Edits to a nanobody modelled against a Rhizobiaceae OmpA family protein

The starting design was a 113-residue nanobody (VHH), modelled against a helical face of an OmpA family protein from Rhizobiaceae, possibly a single domain of it. All structures and outcomes here were computed, and none was tested by experiment.

Target sequence: MASLHLTNYSAGVYQLSSSQRTAIEHFVHTFEDTGLTFVVNGFSSSTADHERNLALSTARAAAVSELLVRLGVANDKIEQRSFGERLFSGNAGDGQITQSVLIHAE

Starting nanobody, numbered sequentially rather than by an antibody scheme: DVQLVESGGGLVQPGGSLRLSCAASESISDDDFMAWYRQGPGEQRELVAVIGGGDFKFYADSVKGRFTISRDNAKNMVYLLMSNLRPEDTAVYYCNRLLGGPWGQGTQVTVSS

Computed backbone of the complex, before any changes:
């Protein structure tokens, strides 16, 4: 299993930056012939209500997944999940995830 | 403001099929993610399917293999073809952009013998 963690999102932004696209392209190229499944996990912070935070995390995961498809990854090799703010809030500290997308090649 | 009008719901037997339509008041960009949601009785609204550019499609696990999302950009339409319907698919179905504005009225789907 390999991972790519995209952490340079501005609040409210789901669109991929050029650096994020480049990182994804390299990640896909590294694993394109391996038959692995890409698991795309979207995250937000608690900047809005729950429904909107979930929608933002979904849009982030969808934007990454759409790029994977455009790069030639079959839809059935992509598993998308979205978490909204559910892993952001709570005690500050280790293991908290915010404003990001985490991609696993498995 | 893009207005979205859902239609095509109805009463159907288990195992049956329906095709839902979503008419948009203006052009839908390929850059917009369009989605179908549903809300069952007493439940929270849940995401069912997403369509984006580049043949990207996403389906919730509960409908994968049974539902197909599609669009016709020339007609400003998004569709949800639902096959092998089950009683638990009973819900009001809504179309929206993934980070969209207000919800429409939705279209009721009832799966019952």
């Amino acid at each position: 299993m390999a991972s790519l963690h995209l952490t340079n999102y501005s609040a409210g932004v789901y669109q991929l930056s050029s650096s994020q696209r480049t990182a994804i392209e390299h990640f896909v190229h590294t694993f394109e012939d391996t038959g692995l499944t890409f698991v795309v996990n979207g995250f937000s912070s608690s900047t809005a209500d729950h429904e909107r935070n979930l929608a933002l995390s979904t849009a982030r995961a969808a934007a990454v997944s759409e790029l994977l498809v455009r790069l030639g990854v079959a839809n059935d090799k992509i598993e998308q999940r979205s978490f909204g703010e559910r892993l952001f809030s709570g005690n500050a500290g280790d293991g908290q995830i915010t404003q990001s997308v985490l991609i696993h090649a498995e | 403001d893009v207005q979205l009008v859902e239609s095509g719901g109805g009463l159907v037997q288990p195992g049956g099929s329906l095709r839902l339509s979503c008419a948009a008041s203006e052009s839908i960009s390929d850059d917009d993610f369009m989605a179908w949601y549903r809300q069952g009785p007493g439940e929270q609204r849940e995401l069912v399917a997403v369509i984006g550019g580049g043949d990207f499609k996403f389906y919730a696990d509960s409908v994968k293999g049974r539902f197909t999302i599609s669009r016709d950009n020339a007609k400003n339409m998004v569709y949800l073809l639902m096959s092998n319907l089950r009683p638990e698919d009973t819900a009001v179905y809504y179309c929206n952009r993934l980070l969209g504005g207000p919800w429409g009225q939705g279209t009721q789907v009832t799966v019952s013998s």

In CDR1, F33 lay against target Y14, A62, A63 and E66. In CDR2, F56 covered target A62, S65 and E66, F58 met Q80 on a strand, and the backbones of G53 and D55 hydrogen-bonded to E66 and the loop residue N75, respectively. In CDR3, L98 rested on target T58 and A59, and L99 on Y14, A55, L56 and A59. From the framework, R45 formed a salt bridge with target E51, W103 touched the same residue, and L47 met T58. Every edit below was made to the nanobody, starting from the running best.

1. The first trial combined F56L and L98I. F56 had covered target A62, S65 and E66, and L98 had rested on T58 and A59. The variant underperformed the starting design in silico by a wide margin and could not be placed reliably. Both edits kept hydrophobic character, suggesting that shape mattered at one or both sites.

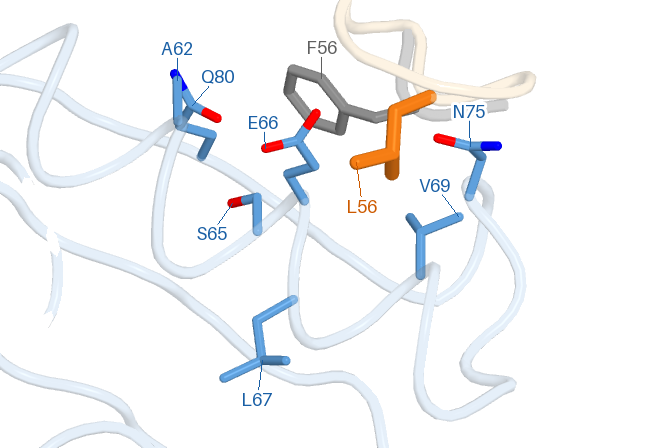
F56L overlaid on the earlier pose near target A62, S65 and E66, with the old side chain gray, the new one orange and target residues blue. Throughout, dashed lines are the polar contacts of just the one model drawn; the text counts only contacts that most of the models share.

2. G53P was paired with L98R. The G53 backbone had hydrogen-bonded to target E66, while L98 lay on T58 and A59. A large loss was predicted, with no dependable binding mode. Proline lacks a backbone NH and arginine would bring charge to a largely nonpolar patch, so either could have been responsible.

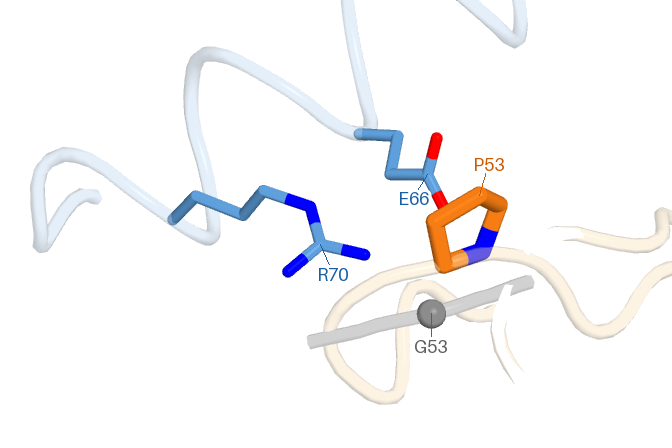
G53P overlaid on the earlier pose, beside target E66 and R70.

3. D30E and K57T changed a CDR1 residue with no consistent target contact and a CDR2 residue that only grazed target N75. The calculation favored the pair, and this variant became the running best. E30 lightly brushed target E66 and R70, and the T57 backbone hydrogen-bonded to N75. Threonine may have settled the local backbone, although neither edit was tested alone.

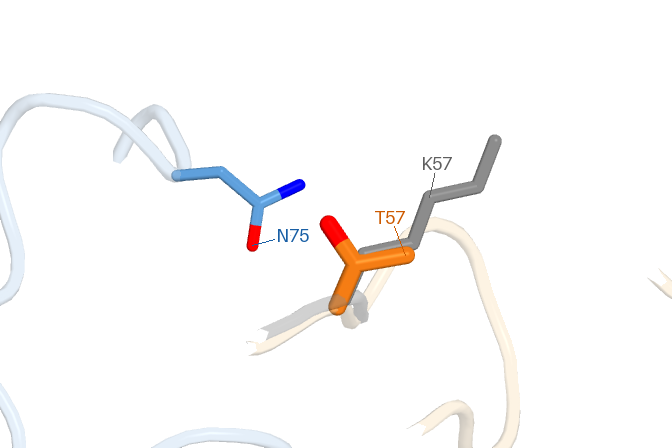
K57T beside target N75.

4. F33Y and G100E altered the ring lying against target Y14, A62, A63 and E66 and a CDR3 glycine that skimmed R52. Together they were computed to be strongly unfavorable, and the pose became uncertain. The added hydroxyl may have lacked room by the alanines, or the new glutamate may have been repelled by target E51.

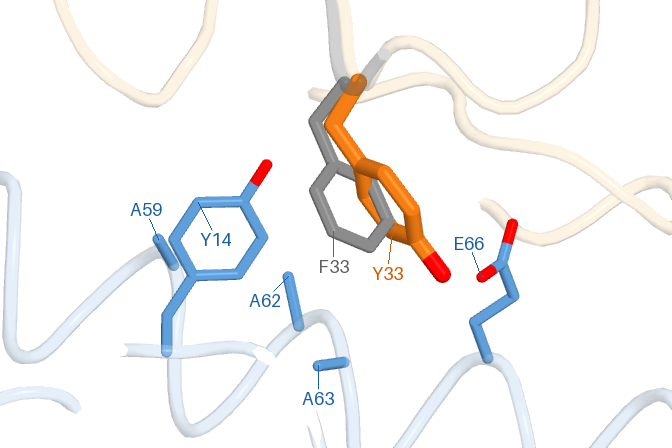
F33Y overlaid on the earlier pose, among target Y14, A59, A62, A63 and E66.

5. F56L was tested alone. In the running best, F56 spanned target A62, S65, E66 and V69. The edit was predicted to be highly deleterious and left no trustworthy pose. Leucine probably could not replace the broad, flat surface that an aromatic ring laid along the helix, and this edit could by itself have accounted for trial 1.

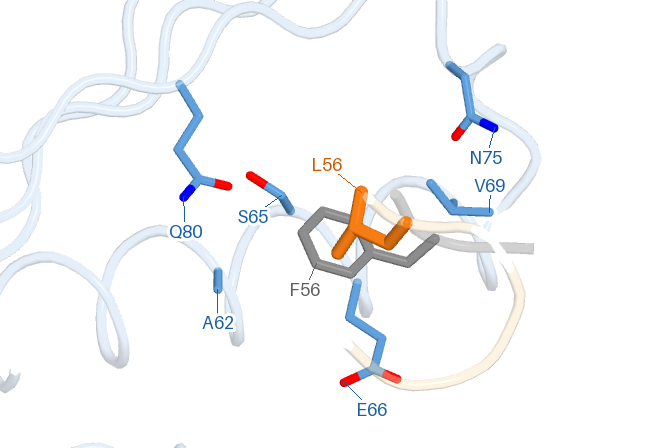
F56L near target A62, S65, E66 and V69.

6. D55W was combined with L99A. The D55 backbone had hydrogen-bonded to target N75, and L99 had nestled among Y14, R52, A55, L56 and A59. The calculation strongly disfavored the variant and found no reliable placement. Alanine would give up most of the leucine's hydrophobic contact, while tryptophan might have disturbed CDR2.

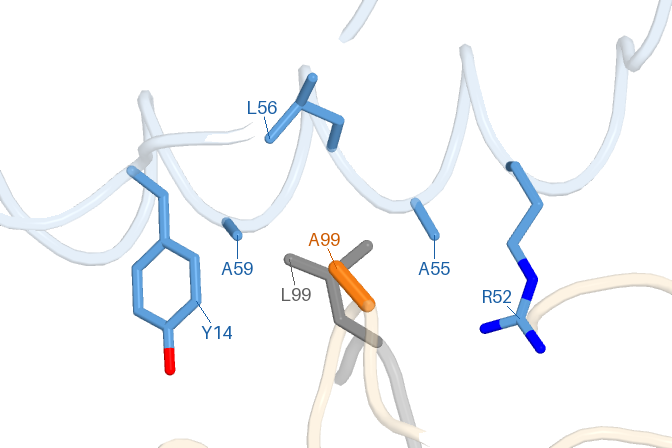
L99A near target Y14, R52, A55, L56 and A59.

7. G53S and F58Y involved the glycine whose backbone bonded to target E66 and the ring that met Q80. The result was a large predicted loss, without a credible pose. Position 53 may have needed glycine's small size or backbone freedom, which would also fit trial 2, but the tyrosine could not be ruled out.

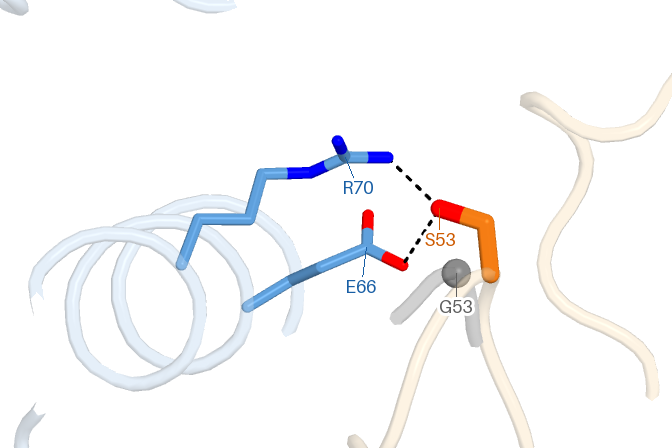
G53S beside target E66 and R70.

8. T57L replaced the threonine whose backbone hydrogen-bonded to target N75. It underperformed the running best in silico and was not kept. L57 only grazed N75, and a regained contact between nanobody W103 and target E51 did not compensate. Since lysine had also lacked this bond, the short, beta-branched threonine probably helped position the backbone.

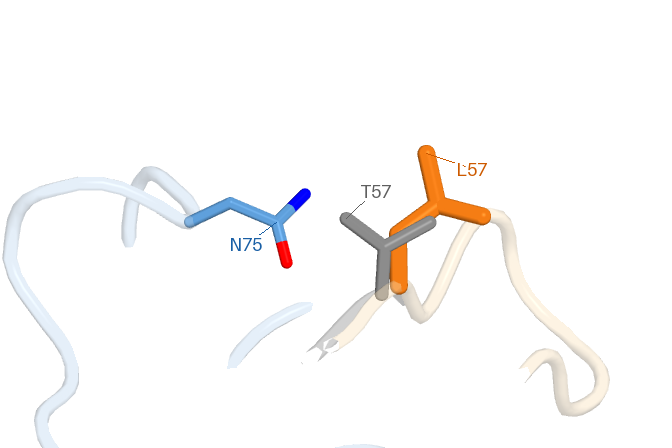
T57L beside target N75.

9. G54A and G100L added side chains to glycines that had only skimmed target R70 and R52, respectively. The pair was predicted to be beneficial and joined D30E and K57T in the running best. A54 rested against R70, while L100 lay on E51, R52 and A55 and made a backbone hydrogen bond to R52. Nanobody F56 lost contact with target V69, as did L99 with A55. The gain plausibly came from covering more surface, including the aliphatic stems of charged side chains, though each edit's share was unknown.

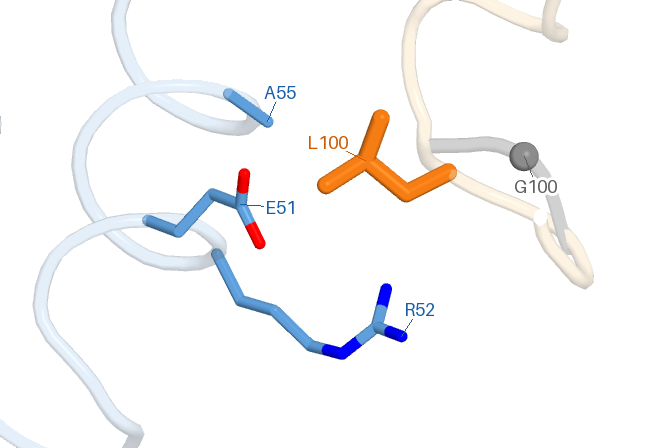
G100L near target E51, R52 and A55.

10. F33I and L99K changed two residues flanking target Y14, with F33 also touching A62, A63 and E66, and L99 touching L56 and A59. This combination was computed to be highly unfavorable and yielded no reliable complex. Isoleucine removed an aromatic face and lysine put a charge into a hydrophobic contact, both plausible costs.

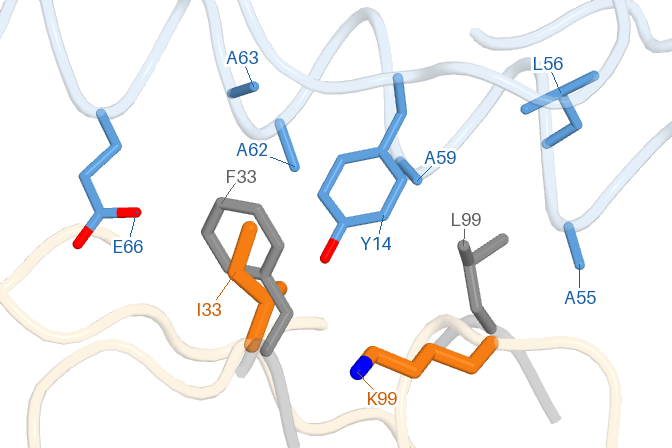
F33I and L99K near target Y14, L56, A59, A62, A63 and E66.

11. L98Y was a single edit to the leucine on target T58 and A59. The variant fell far short of the running best in silico and could not be positioned with confidence. A rigid ring may have fitted poorly where the binder lay close to these small helical residues.

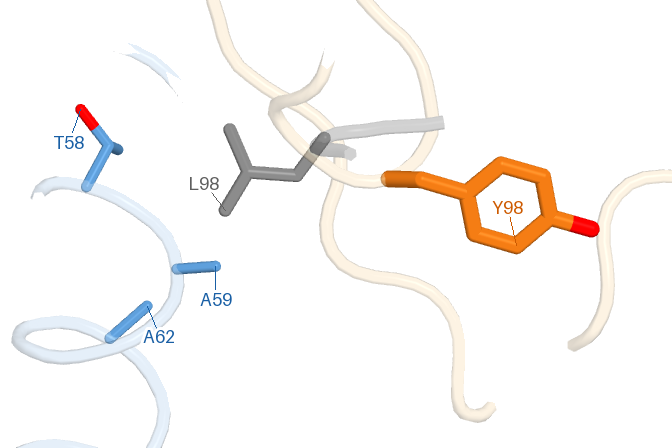
L98Y near target T58, A59 and A62.

12. G52N accompanied F56L. G52 had lightly touched target E66, and F56 had covered A62, S65 and E66. A large loss was predicted, and the binding mode was unresolved. Because F56L alone had behaved similarly, the trial revealed little about asparagine at position 52.

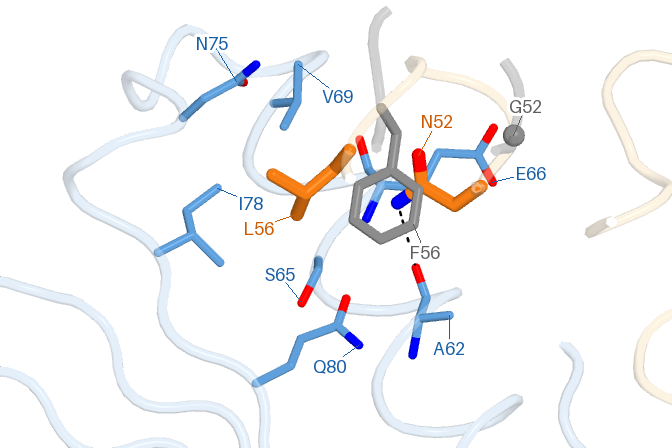
F56L and G52N near target A62, S65, E66, V69 and Q80.

13. D31H and F33V replaced a CDR1 aspartate that brushed target Y14 and the ring against Y14, A62, A63 and E66. The calculation heavily disfavored the pair, giving no dependable pose. Valine probably left much of the ring's space unfilled, although the histidine may have contributed.

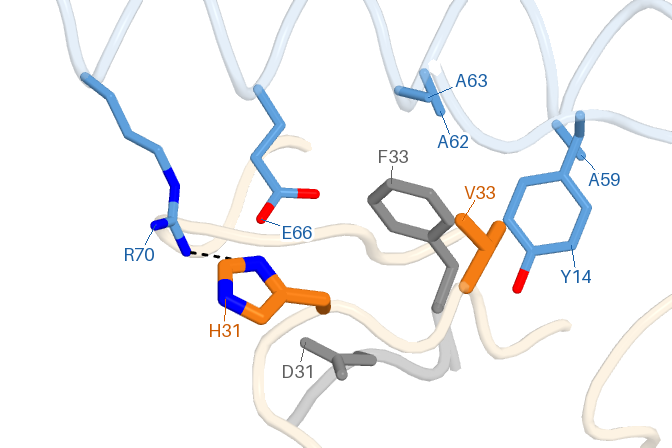
F33V and D31H near target Y14, A62, A63 and E66.

14. F56Y added a hydroxyl to the ring covering target A62, S65 and E66. The edit outperformed the running best in silico and was carried forward. Y56 kept those contacts, reached V69 and hydrogen-bonded to Q80. Tyrosine apparently preserved the aromatic surface that leucine lacked while supplying a polar partner for the neighboring strand.

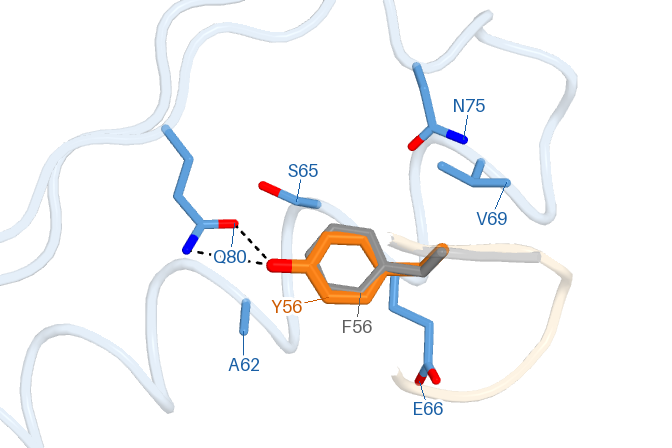
F56Y near target A62, S65, E66, V69 and Q80.

15. G52H and A54W enlarged two CDR2 residues, the first grazing target E66 and the second resting against R70. They were predicted to be severely deleterious, and no convincing pose emerged. One or both rings may have crowded a turn that ran close to the helix.

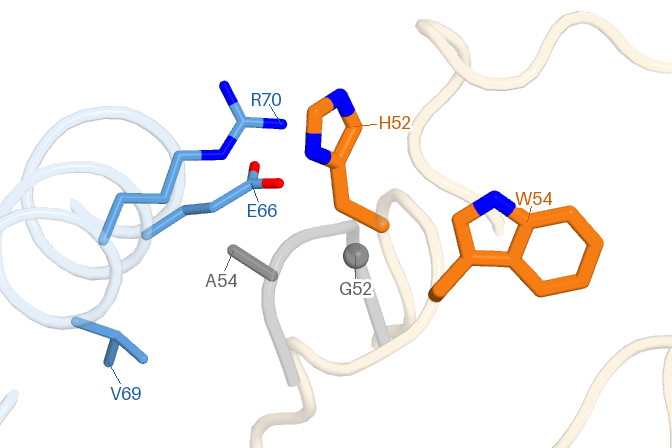
G52H and A54W near target E66, V69 and R70.

16. L98F substituted the leucine lying on target T58 and A59. It produced a large predicted loss and was not retained. F98 kept both contacts and reached A62, but nanobody L99 lost its contact with target L56. The ring may have displaced its neighbor, and with trial 11 this suggested that aromatic bulk was the problem, with or without a hydroxyl.

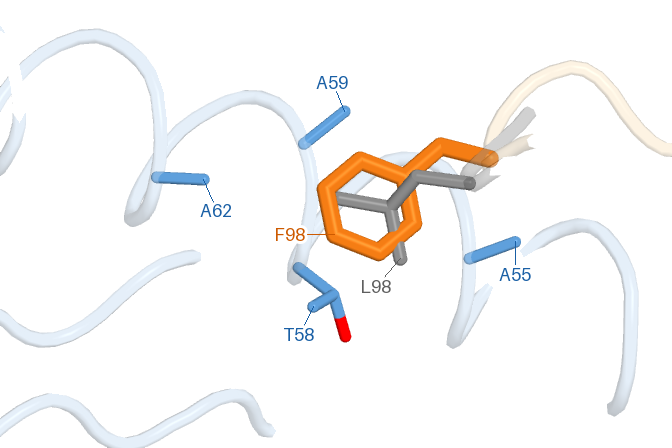
L98F near target A55, T58, A59 and A62.

The overall best design came from trial 14 and carried D30E, G54A, F56Y, K57T and G100L. It far outperformed the starting design in silico, and its interface was predicted with confidence. In that model, the D31 backbone also hydrogen-bonded to target Y14, whereas the bond from T57 to N75 was no longer among the main contacts.

Final nanobody: DVQLVESGGGLVQPGGSLRLSCAASESISEDDFMAWYRQGPGEQRELVAVIGGADYTFYADSVKGRFTISRDNAKNMVYLLMSNLRPEDTAVYYCNRLLLGPWGQGTQVTVSS

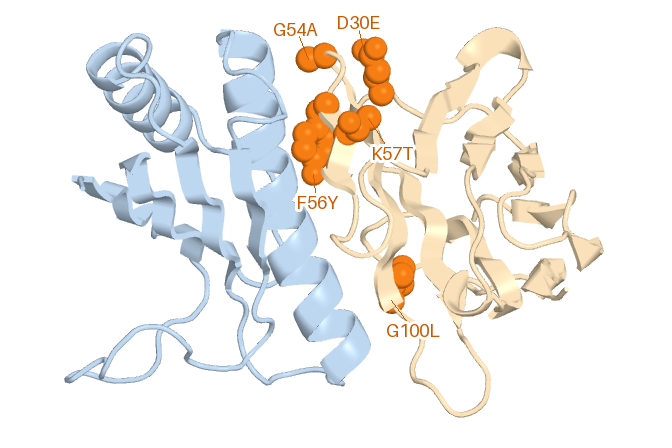
The final complex, with the target pale blue, the nanobody pale orange and side chains differing from the start as orange spheres.

Overall, the predictions favored closely fitted hydrophobic side chains along the target's alanine-rich helical face, with polar contacts around it. The clearest preferences on the nanobody were an aromatic at 56, best as tyrosine reaching target Q80, leucine at 98 over target T58 and A59, and threonine over leucine at 57. F33 and L99, flanking target Y14, appeared worth keeping, although they were only changed in paired edits. Alanine at 54 and leucine at 100 were favored together, against target R70 and R52. The model also retained the R45 salt bridge to target E51, F58 against Q80, and backbone bonds from G53 and D55 to E66 and N75. The calculations argued against leucine at 56 and aromatic rings at 98 and, less conclusively, against replacing glycine at 52 or 53, adding a bulky ring at 54 or 55, or introducing charge at 98 to 100.